Client: The target is a MarR family winged helix-turn-helix transcriptional regulator from Ezakiella, possibly just one domain of it: MNEEITKTVVSMHHMIAHIDSKIEVIAKRFGVTLSQYFVLEALHNNGELAVNELQEEILDSNAAISLVIKNLEKHKLISRRLDDEDRRKNLLSLTDFGRDVIERAYPKVLEMYEEELQVYSPEEIQTLKKLIAKYERA

The starting nanobody, numbered sequentially along its chain, is: QVQLQESGGGLVEAGGSLRLSCLGSGLFSSIGYMGWFRQAPGKEREFVASIIRSDGSTNYADSVKGRFTISRDNAKNTVYLQMSSLKPEDTAVYYCAGLRPGDPAVWGQGTQVTVSS

Backbone model:
């Protein structure tokens, strides 16, 4: 009976859902949904990406990525071009519009992360980082 | 359901001033992000300035910093762009745009600004 493992996994789900809800509140102030925010964030942090690379970078596992991309293009927040060297690749990038949105929103999200994790000491943050890295290498 | 209409464009001499207005109708208070963009002939539409409803914070393109001021009057459902020290390079059609979650961006039809040398 591994009740402690089950409780731990459930608690991690609640923590992530709570953080995501706060990202969503912030994103809405800047006129975008949570899923749109994650796409803009990925392009902000990584620059121009192919669609499959974008899918790998997105934090929102529940997103219907193709619909989110389509709506961001329709809103003129991102643009698409064919790769000069590999015409099978569609490359996505921020427009000036999309860049202004994410550059305004991203610092607020980072500030919120610092506020949310204040319950942990710097040592505890390092321990948590180490434990997460151990899982990711498995 | 939200519509935006620009006004205040016109012909002005270099060094002069103009104030653009973007009047909103419908659910204007639901628009969290308002921006001004411009498009010169043969060029892509570019960012000029933006304002956030929740905290009133603003951002500007480098080319207009110190010369343009964006502001919002929620009672009048209007966003303004005060332009001063105008240059011929500022000649363009100016558009306002608004964003709210889950809806397409709202664009006005544009107002022409022409700065003569």
């Amino acid at each position: 009976m591994n009740e402690e493992i089950t409780k731990t996994v459930v608690s991690m789900h609640h923590m992530i859902a709570h953080i995501d809800s706060k990202i969503e509140v912030i994103a809405k102030r800047f006129g975008v949904t949570l899923s749109q925010y994650f796409v803009l964030e990925a392009l902000h942090n990584n620059g121009e990406l192919a669609v499959n690379e974008l899918q790998e970078e997105i934090l929102d596992s529940n997103a219907a990525i193709s619909l989110v991309i389509k709506n961001l293009e329709k809103h003129k927040l991102i643009s698409r071009r064919l790769d000069d060297e590999d015409r099978r690749k569609n490359l996505l990038s921020l427009t000036d519009f999309g860049r202004d949105v994410i550059e305004r929103a991203y610092p607020k999200v980072l500030e919120m992360y610092e506020e949310e994790l204040q319950v942990y000491s710097p040592e505890e943050i390092q321990t948590l980082k180490k434990l997460i890295a151990k899982y990711e290498r498995a | 359901q939200v519509q935006l209409q620009e006004s205040g464009g016109g012909l002005v001499e270099a060094g002069g001033s103009l104030r653009l207005s973007c009047l909103g109708s419908g659910l204007f208070s639901s628009i969290g992000y308002m921006g001004w963009f411009r498009q010169a002939p043969g060029k892509e539409r570019e960012f000029v300035a933006s304002i956030i409803r929740s905290d009133g914070s603003t951002n500007y393109a480098d080319s207009v910093k110190g010369r343009f001021t964006i502001s919002r009057d929620n009672a009048k459902n209007t966003v303004y762009l005060q332009m001063s020290s105008l240059k011929p390079e500022d000649t363009a059609v100016y558009y306002c745009a608004g964003l709210r979650p889950g809806d397409p961006a709202v664009w006005g039809q544009g107002t022409q600004v022409t700065v003569s040398s």

Consultant: Every structure and every effect on binding here is a computed prediction, not a measurement.

Client: Could D103E and P104G together cost the binder some of its grip on the target?

Consultant: No, the predicted grip tightens, and this variant becomes the running best. In the binder's CDR3, Asp103 has no steady contact, while Glu103 grazes the target's His75. Pro104 rests on that histidine, but Gly104 only brushes it. Glycine may let the loop settle more comfortably, though neither replacement can be credited alone.

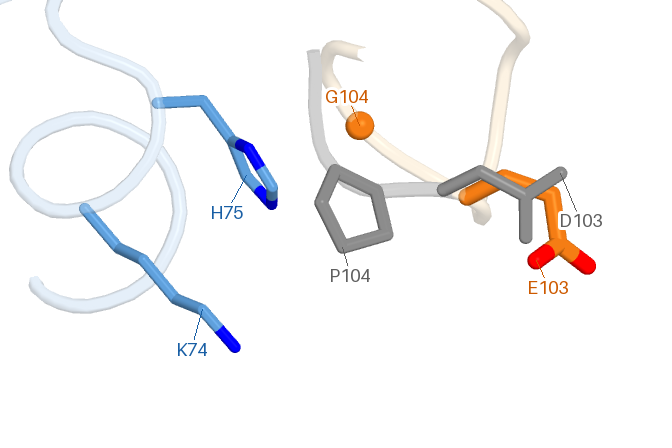
D103E and P104G near the target's Lys74 and His75, with old side chains gray, new ones orange and target residues blue. The close-ups each come from a single predicted structure, whose polar contacts are dashed; the text counts only contacts that most of the models share.

Client: What do Y33L and G104S do to affinity?

Consultant: They reduce predicted affinity sharply, leaving no reliable pose. The binder's Tyr33, in CDR1, packs against the target's Phe30, Phe97, Asp100 and Val101 and hydrogen-bonds to Asp100. Leucine has neither its ring nor its hydroxyl. That seems the likelier cause, since the binder's Gly104 hardly meets the target, but serine could also disturb CDR3.

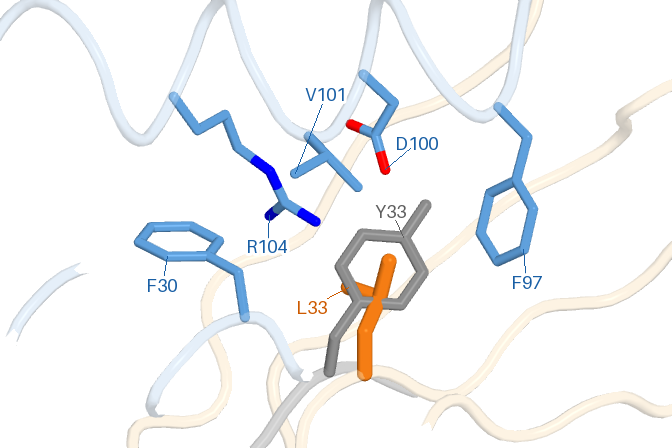
Y33L beside the target's Phe30, Phe97, Asp100 and Val101.

Client: Do I52T and S57Y give the target a stronger partner than the running best?

Consultant: No, a far weaker one is predicted, with no trustworthy placement. In the binder's CDR2, Ile52 lies against the target's Phe30 and Arg104, and Ser57 hydrogen-bonds to that arginine through both backbone and side chain. Threonine offers less hydrophobic surface, and tyrosine puts its hydroxyl much farther out. Either could be responsible.

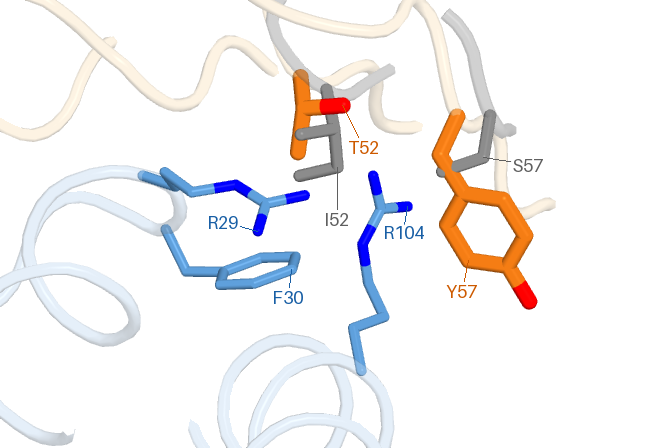
I52T and S57Y near the target's Arg29, Phe30 and Arg104.

Client: Could R100S loosen the binder's hold?

Consultant: No, the modelled hold tightens, so Ser100 joins the running best. This CDR3 position only skims the target's Gly31, as arginine or serine, so the contacts do not explain the gain. Perhaps it helps to shed a long, positive side chain near the target's Lys28 and Arg29.

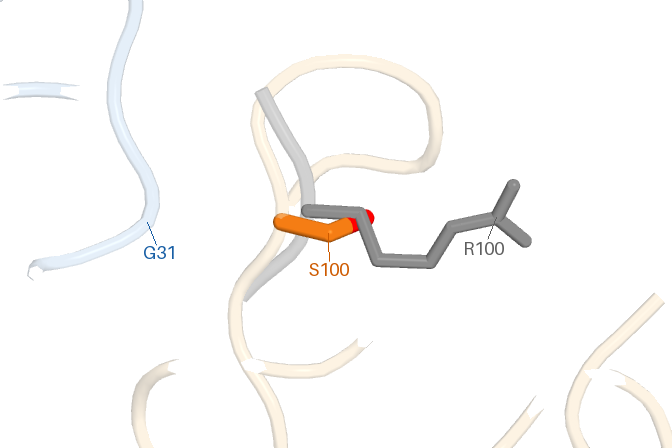
R100S next to the target's Gly31.

Client: What does S57Y alone do to affinity?

Consultant: It reduces predicted affinity. The binder's Tyr57 keeps the backbone hydrogen bond to the target's Arg104, but swaps serine's side-chain bond for packing. A new salt bridge between the binder's Asp55 and the target's Arg29 apparently cannot compensate. The loss is milder than in the earlier pair, which suggests I52T contributed there.

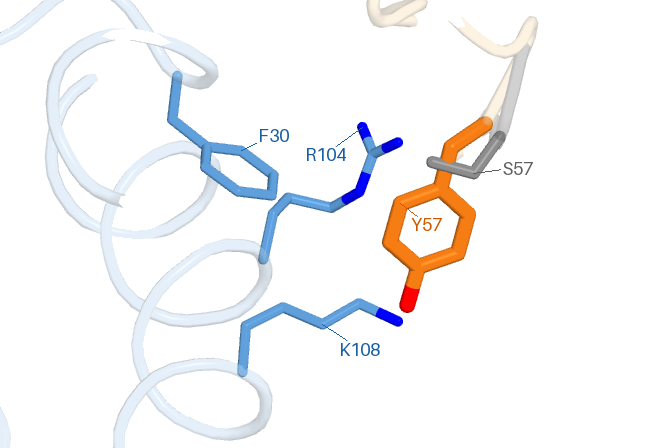
S57Y beside the target's Phe30, Arg104 and Lys108.

Client: Would I52T with L99D make a stronger partner?

Consultant: No, the prediction is a much weaker one, without a credible pose. The binder's Leu99, in CDR3, sits against the target's Gly31, Leu77 and Phe97, where burying aspartate's charge should be costly. Thr52 again trims the side chain facing the target's Phe30 and Arg104. Both replacements make hydrophobic contacts more polar, and their effects cannot be separated.

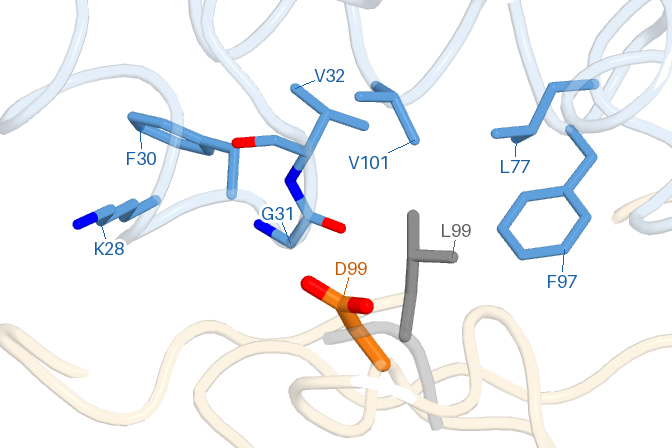
L99D, with the variant laid onto the earlier design's pose, near the target's Gly31, Leu77 and Phe97.

Client: Could G32A cost the binder some grip?

Consultant: No, the computed grip improves, and this is the new running best. In CDR1, the binder's Gly32 scarcely reaches the target's Arg29, whereas Ala32 packs on it. The binder's Phe47 also gains a backbone hydrogen bond to the target's Asp96, and its Trp107 packs on the target's Lys76. The added methyl may fill a small gap or steady the loop.

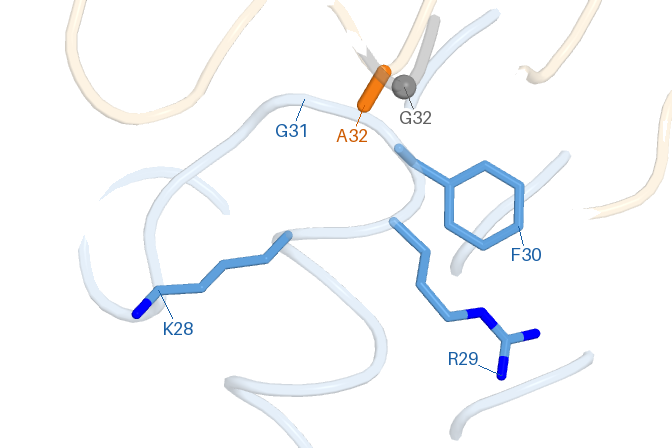
G32A beside the target's Lys28, Arg29, Phe30 and Gly31.

Client: How does affinity respond to A32R with S50I?

Consultant: Predicted affinity falls steeply, and no dependable pose remains. The binder's Arg32 would put a large positive group where alanine touches the target's Arg29. In the binder's CDR2, Ser50 hydrogen-bonds to the target's Asp100 and Arg104, which isoleucine's side chain cannot do. Charge repulsion and lost bonds are both plausible causes.

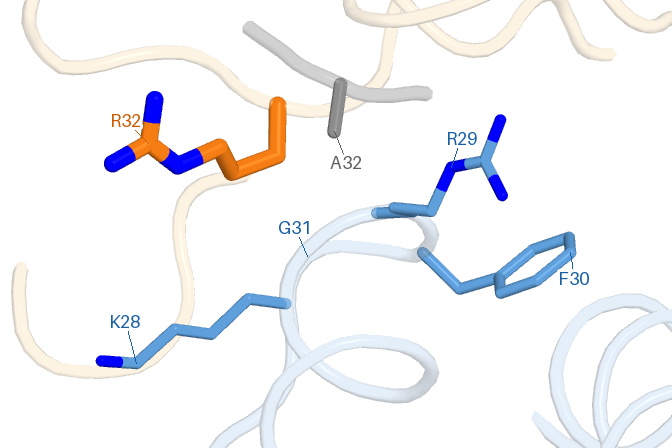
A32R near the target's Lys28, Arg29 and Phe30.

Client: Does S100P give the target a stronger partner?

Consultant: No, a weaker one is expected. Like serine, the binder's Pro100 just grazes the target's Gly31. Next door, however, the binder's Pro101 loses its packing on the target's Gly31 and Val32, although its Ala97 gains contact with the target's Phe97. Proline's constrained backbone may bend CDR3 out of its preferred shape.

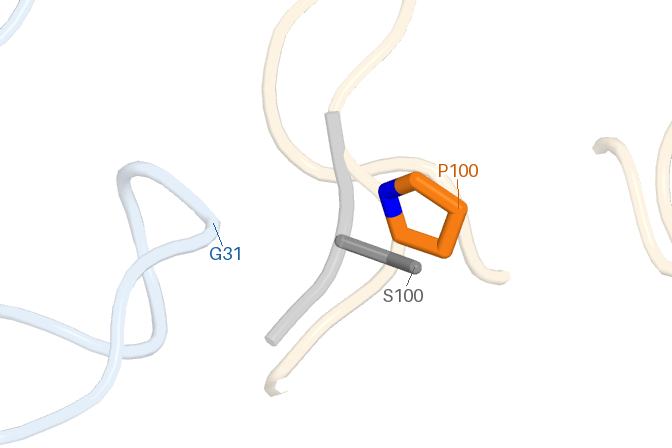
S100P next to the target's Gly31.

Client: Might S54H weaken the grip?

Consultant: No, the predicted grip stays about as before, and the running best keeps serine. The binder's Ser54, in CDR2, has only a glancing contact with the target's Arg29, while His54 packs on it and forms a hydrogen bond. That bond may merely replace one with water, so extra contact need not bring a gain.

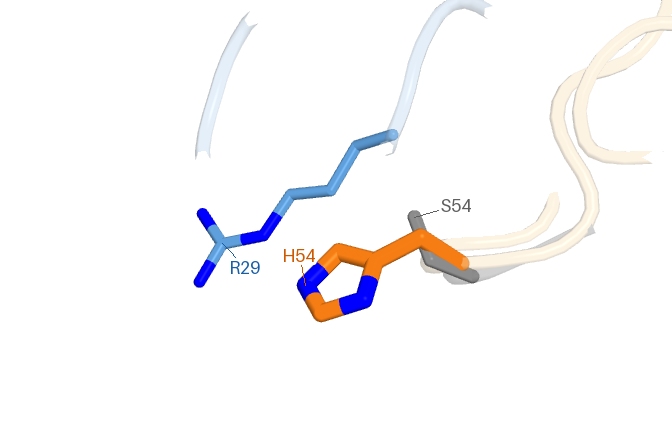
S54H beside the target's Arg29.

Client: What does A105Q do to affinity?

Consultant: It reduces modelled affinity greatly. The binder's Ala105, in CDR3, nestles against the target's His75 and Phe97 and makes a backbone hydrogen bond to His75. Gln105 keeps only the packing on His75, and the bond from the binder's Phe47 to the target's Asp96 also disappears. The longer side chain probably keeps the loop from sitting close.

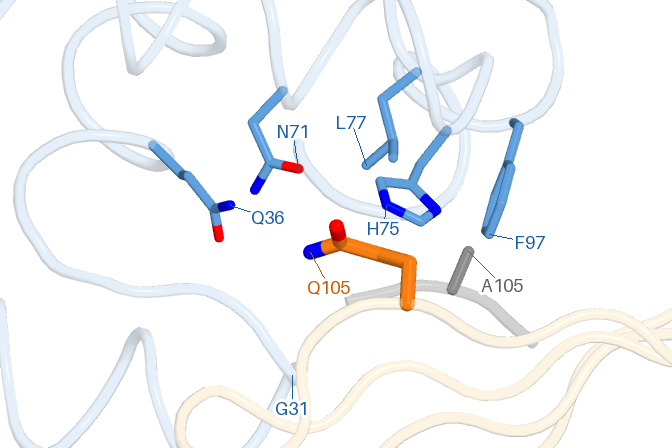
A105Q near the target's His75, Leu77 and Phe97.

Client: Does A105Y make a stronger partner than the running best?

Consultant: No, a far weaker one is predicted. The binder's Tyr105 hydrogen-bonds to the target's Gln36 and packs on Gln36, His75 and Leu77. Yet it gives up alanine's backbone bond to His75 and contact with Phe97, and the binder's Phe47 again loses its bond. Reaching new residues does not appear to repay the loss of that close fit.

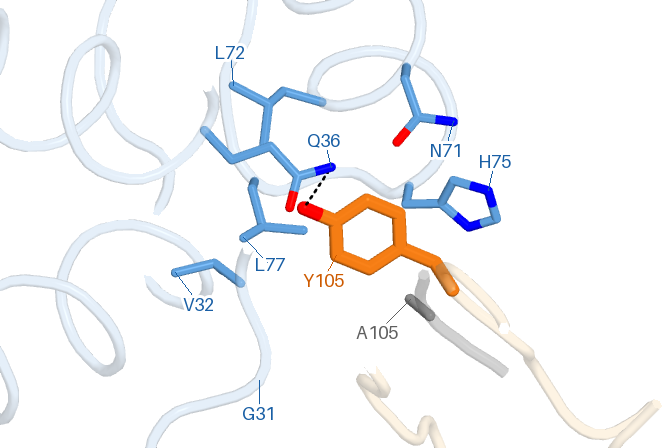
A105Y among the target's Gln36, His75 and Leu77.

Client: Could I51L cost any grip?

Consultant: No, the computed grip is essentially unchanged, so Ile51 stays. Either side chain at this CDR2 position hardly touches the target's Arg104, and the two are chemically alike. The backbone bond from the binder's Phe47 to the target's Asp96 vanishes here too, so its loss alone is unlikely to explain the results at binder position 105.

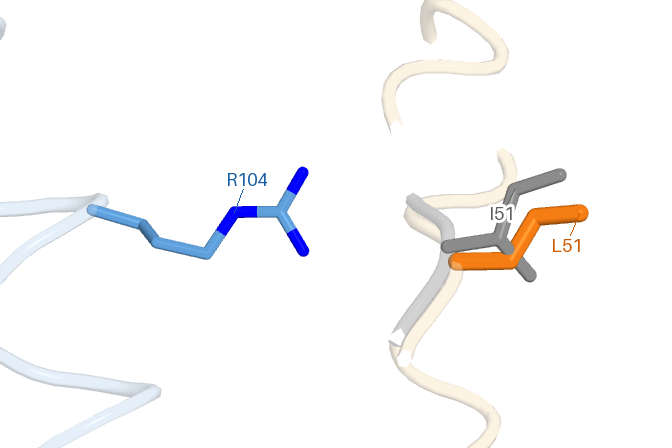
I51L near the target's Arg104.

Client: What is the effect of S100N on affinity?

Consultant: It leaves predicted affinity about the same, and serine is retained. The binder's Asn100 brushes the target's Gly31 just as serine does, and its Ala32 stops packing on the target's Arg29 at no evident cost. Taken with arginine and proline, this suggests the position suits a small, neutral residue that leaves the backbone free.

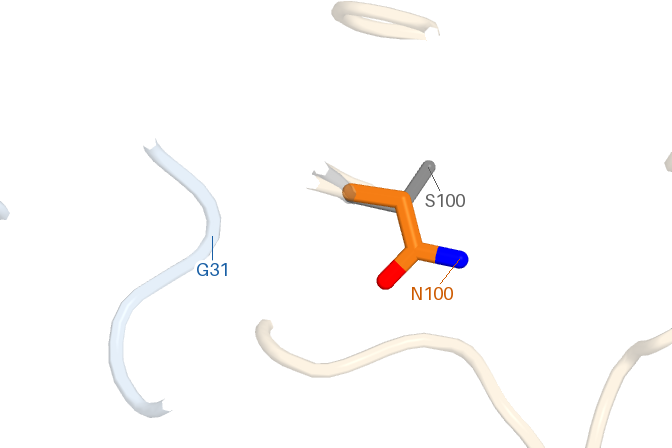
S100N next to the target's Gly31.

Client: Would A105F offer the target a stronger partner?

Consultant: No, a much weaker one is predicted, with no convincing pose. Phenylalanine might seem a natural match for the rings of the target's His75 and Phe97, but the binder's Ala105 already touches both. Glutamine, tyrosine and phenylalanine differ in polarity and all fare badly, which points to size as the problem.

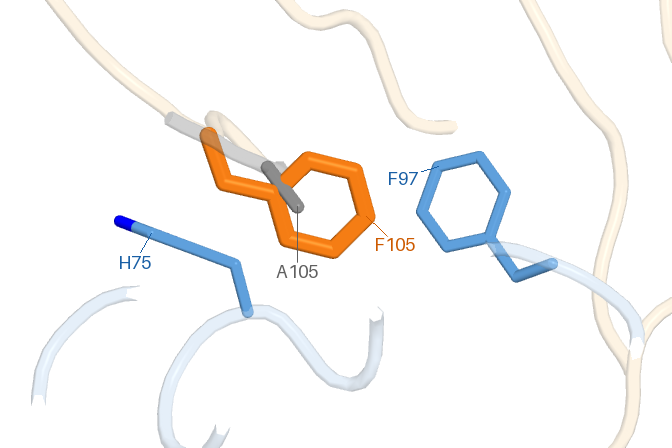
A105F beside the target's His75 and Phe97.

Client: Could N59D cost the binder some of its hold?

Consultant: Yes, the predicted hold loosens. The binder's Asn59, in CDR2, hydrogen-bonds to the target's Asp100 and packs on Arg104. Asp59 forms a salt bridge with that arginine but loses the bond to Asp100, which it probably repels. Elsewhere, the binder's Tyr33 and Phe37 gain packing, while its Ala32 leaves the target's Arg29 and its Phe47 leaves the target's Asp96.

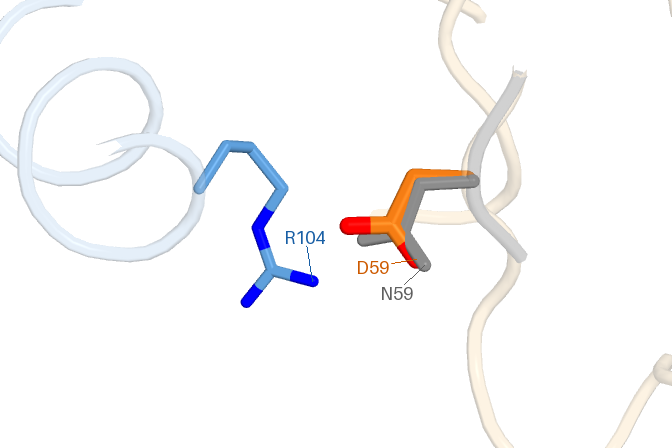
N59D beside the target's Arg104, with the old binder laid onto the new pose.

Client: What does L99I do to affinity?

Consultant: It reduces predicted affinity by a large margin. The binder's Ile99 keeps leucine's contacts with the target's Gly31 and Phe97 but misses Leu77, and its Pro101 comes away from the target's Lys28 and Val32. The binder's Ala32 and Ala97 pick up the target's Phe30 and Phe97, respectively, apparently to little benefit. Isoleucine branches closer to the backbone, so shape seems to matter as well as hydrophobicity.

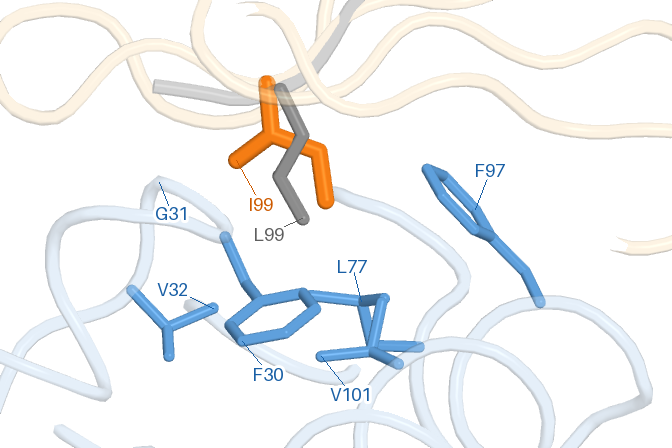
L99I among the target's Gly31, Leu77 and Phe97.

Client: Which design is best overall?

Consultant: The one carrying G32A, R100S, D103E and P104G. It is predicted to bind far better than the starting nanobody, with a confidently modelled interface: QVQLQESGGGLVEAGGSLRLSCLGSGLFSSIAYMGWFRQAPGKEREFVASIIRSDGSTNYADSVKGRFTISRDNAKNTVYLQMSSLKPEDTAVYYCAGLSPGEGAVWGQGTQVTVSS

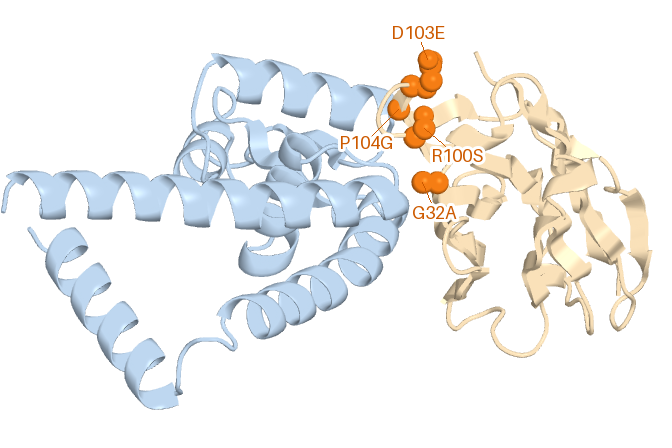
The whole final complex, with the target pale blue, the binder pale orange and side chains that differ from the start as orange spheres.

Client: So what does this target want from a binder?

Consultant: The predictions favor hydrophobic cover for the target's Phe30, Leu77, Phe97 and Val101, supplied by the binder's Tyr33, Ile52 and Leu99, with framework residues Phe37 and Trp107 also on Phe97. They favor neutral hydrogen-bonding partners for the target's Asp100 and Arg104, from the binder's Tyr33, Ser50, Ser57 and Asn59. Support for Tyr33, Ser50 and Ile52 rests on their contacts and on paired replacements, so it is less certain.

Small binder residues are preferred elsewhere: Ala105 against the target's His75 and Phe97, Ala32 against its Arg29, and serine or asparagine at binder position 100, beside a Pro101 that rests on the target's Lys28, Gly31 and Val32. Binder positions 51 and 54 look more tolerant.

In the binder, the predictions argue against bulk at 105 or 57, isoleucine at 99, negative charge at 59, and arginine or proline at 100. They favor preserving the close fit, since a new hydrogen bond or salt bridge tends not to pay when it displaces existing contacts.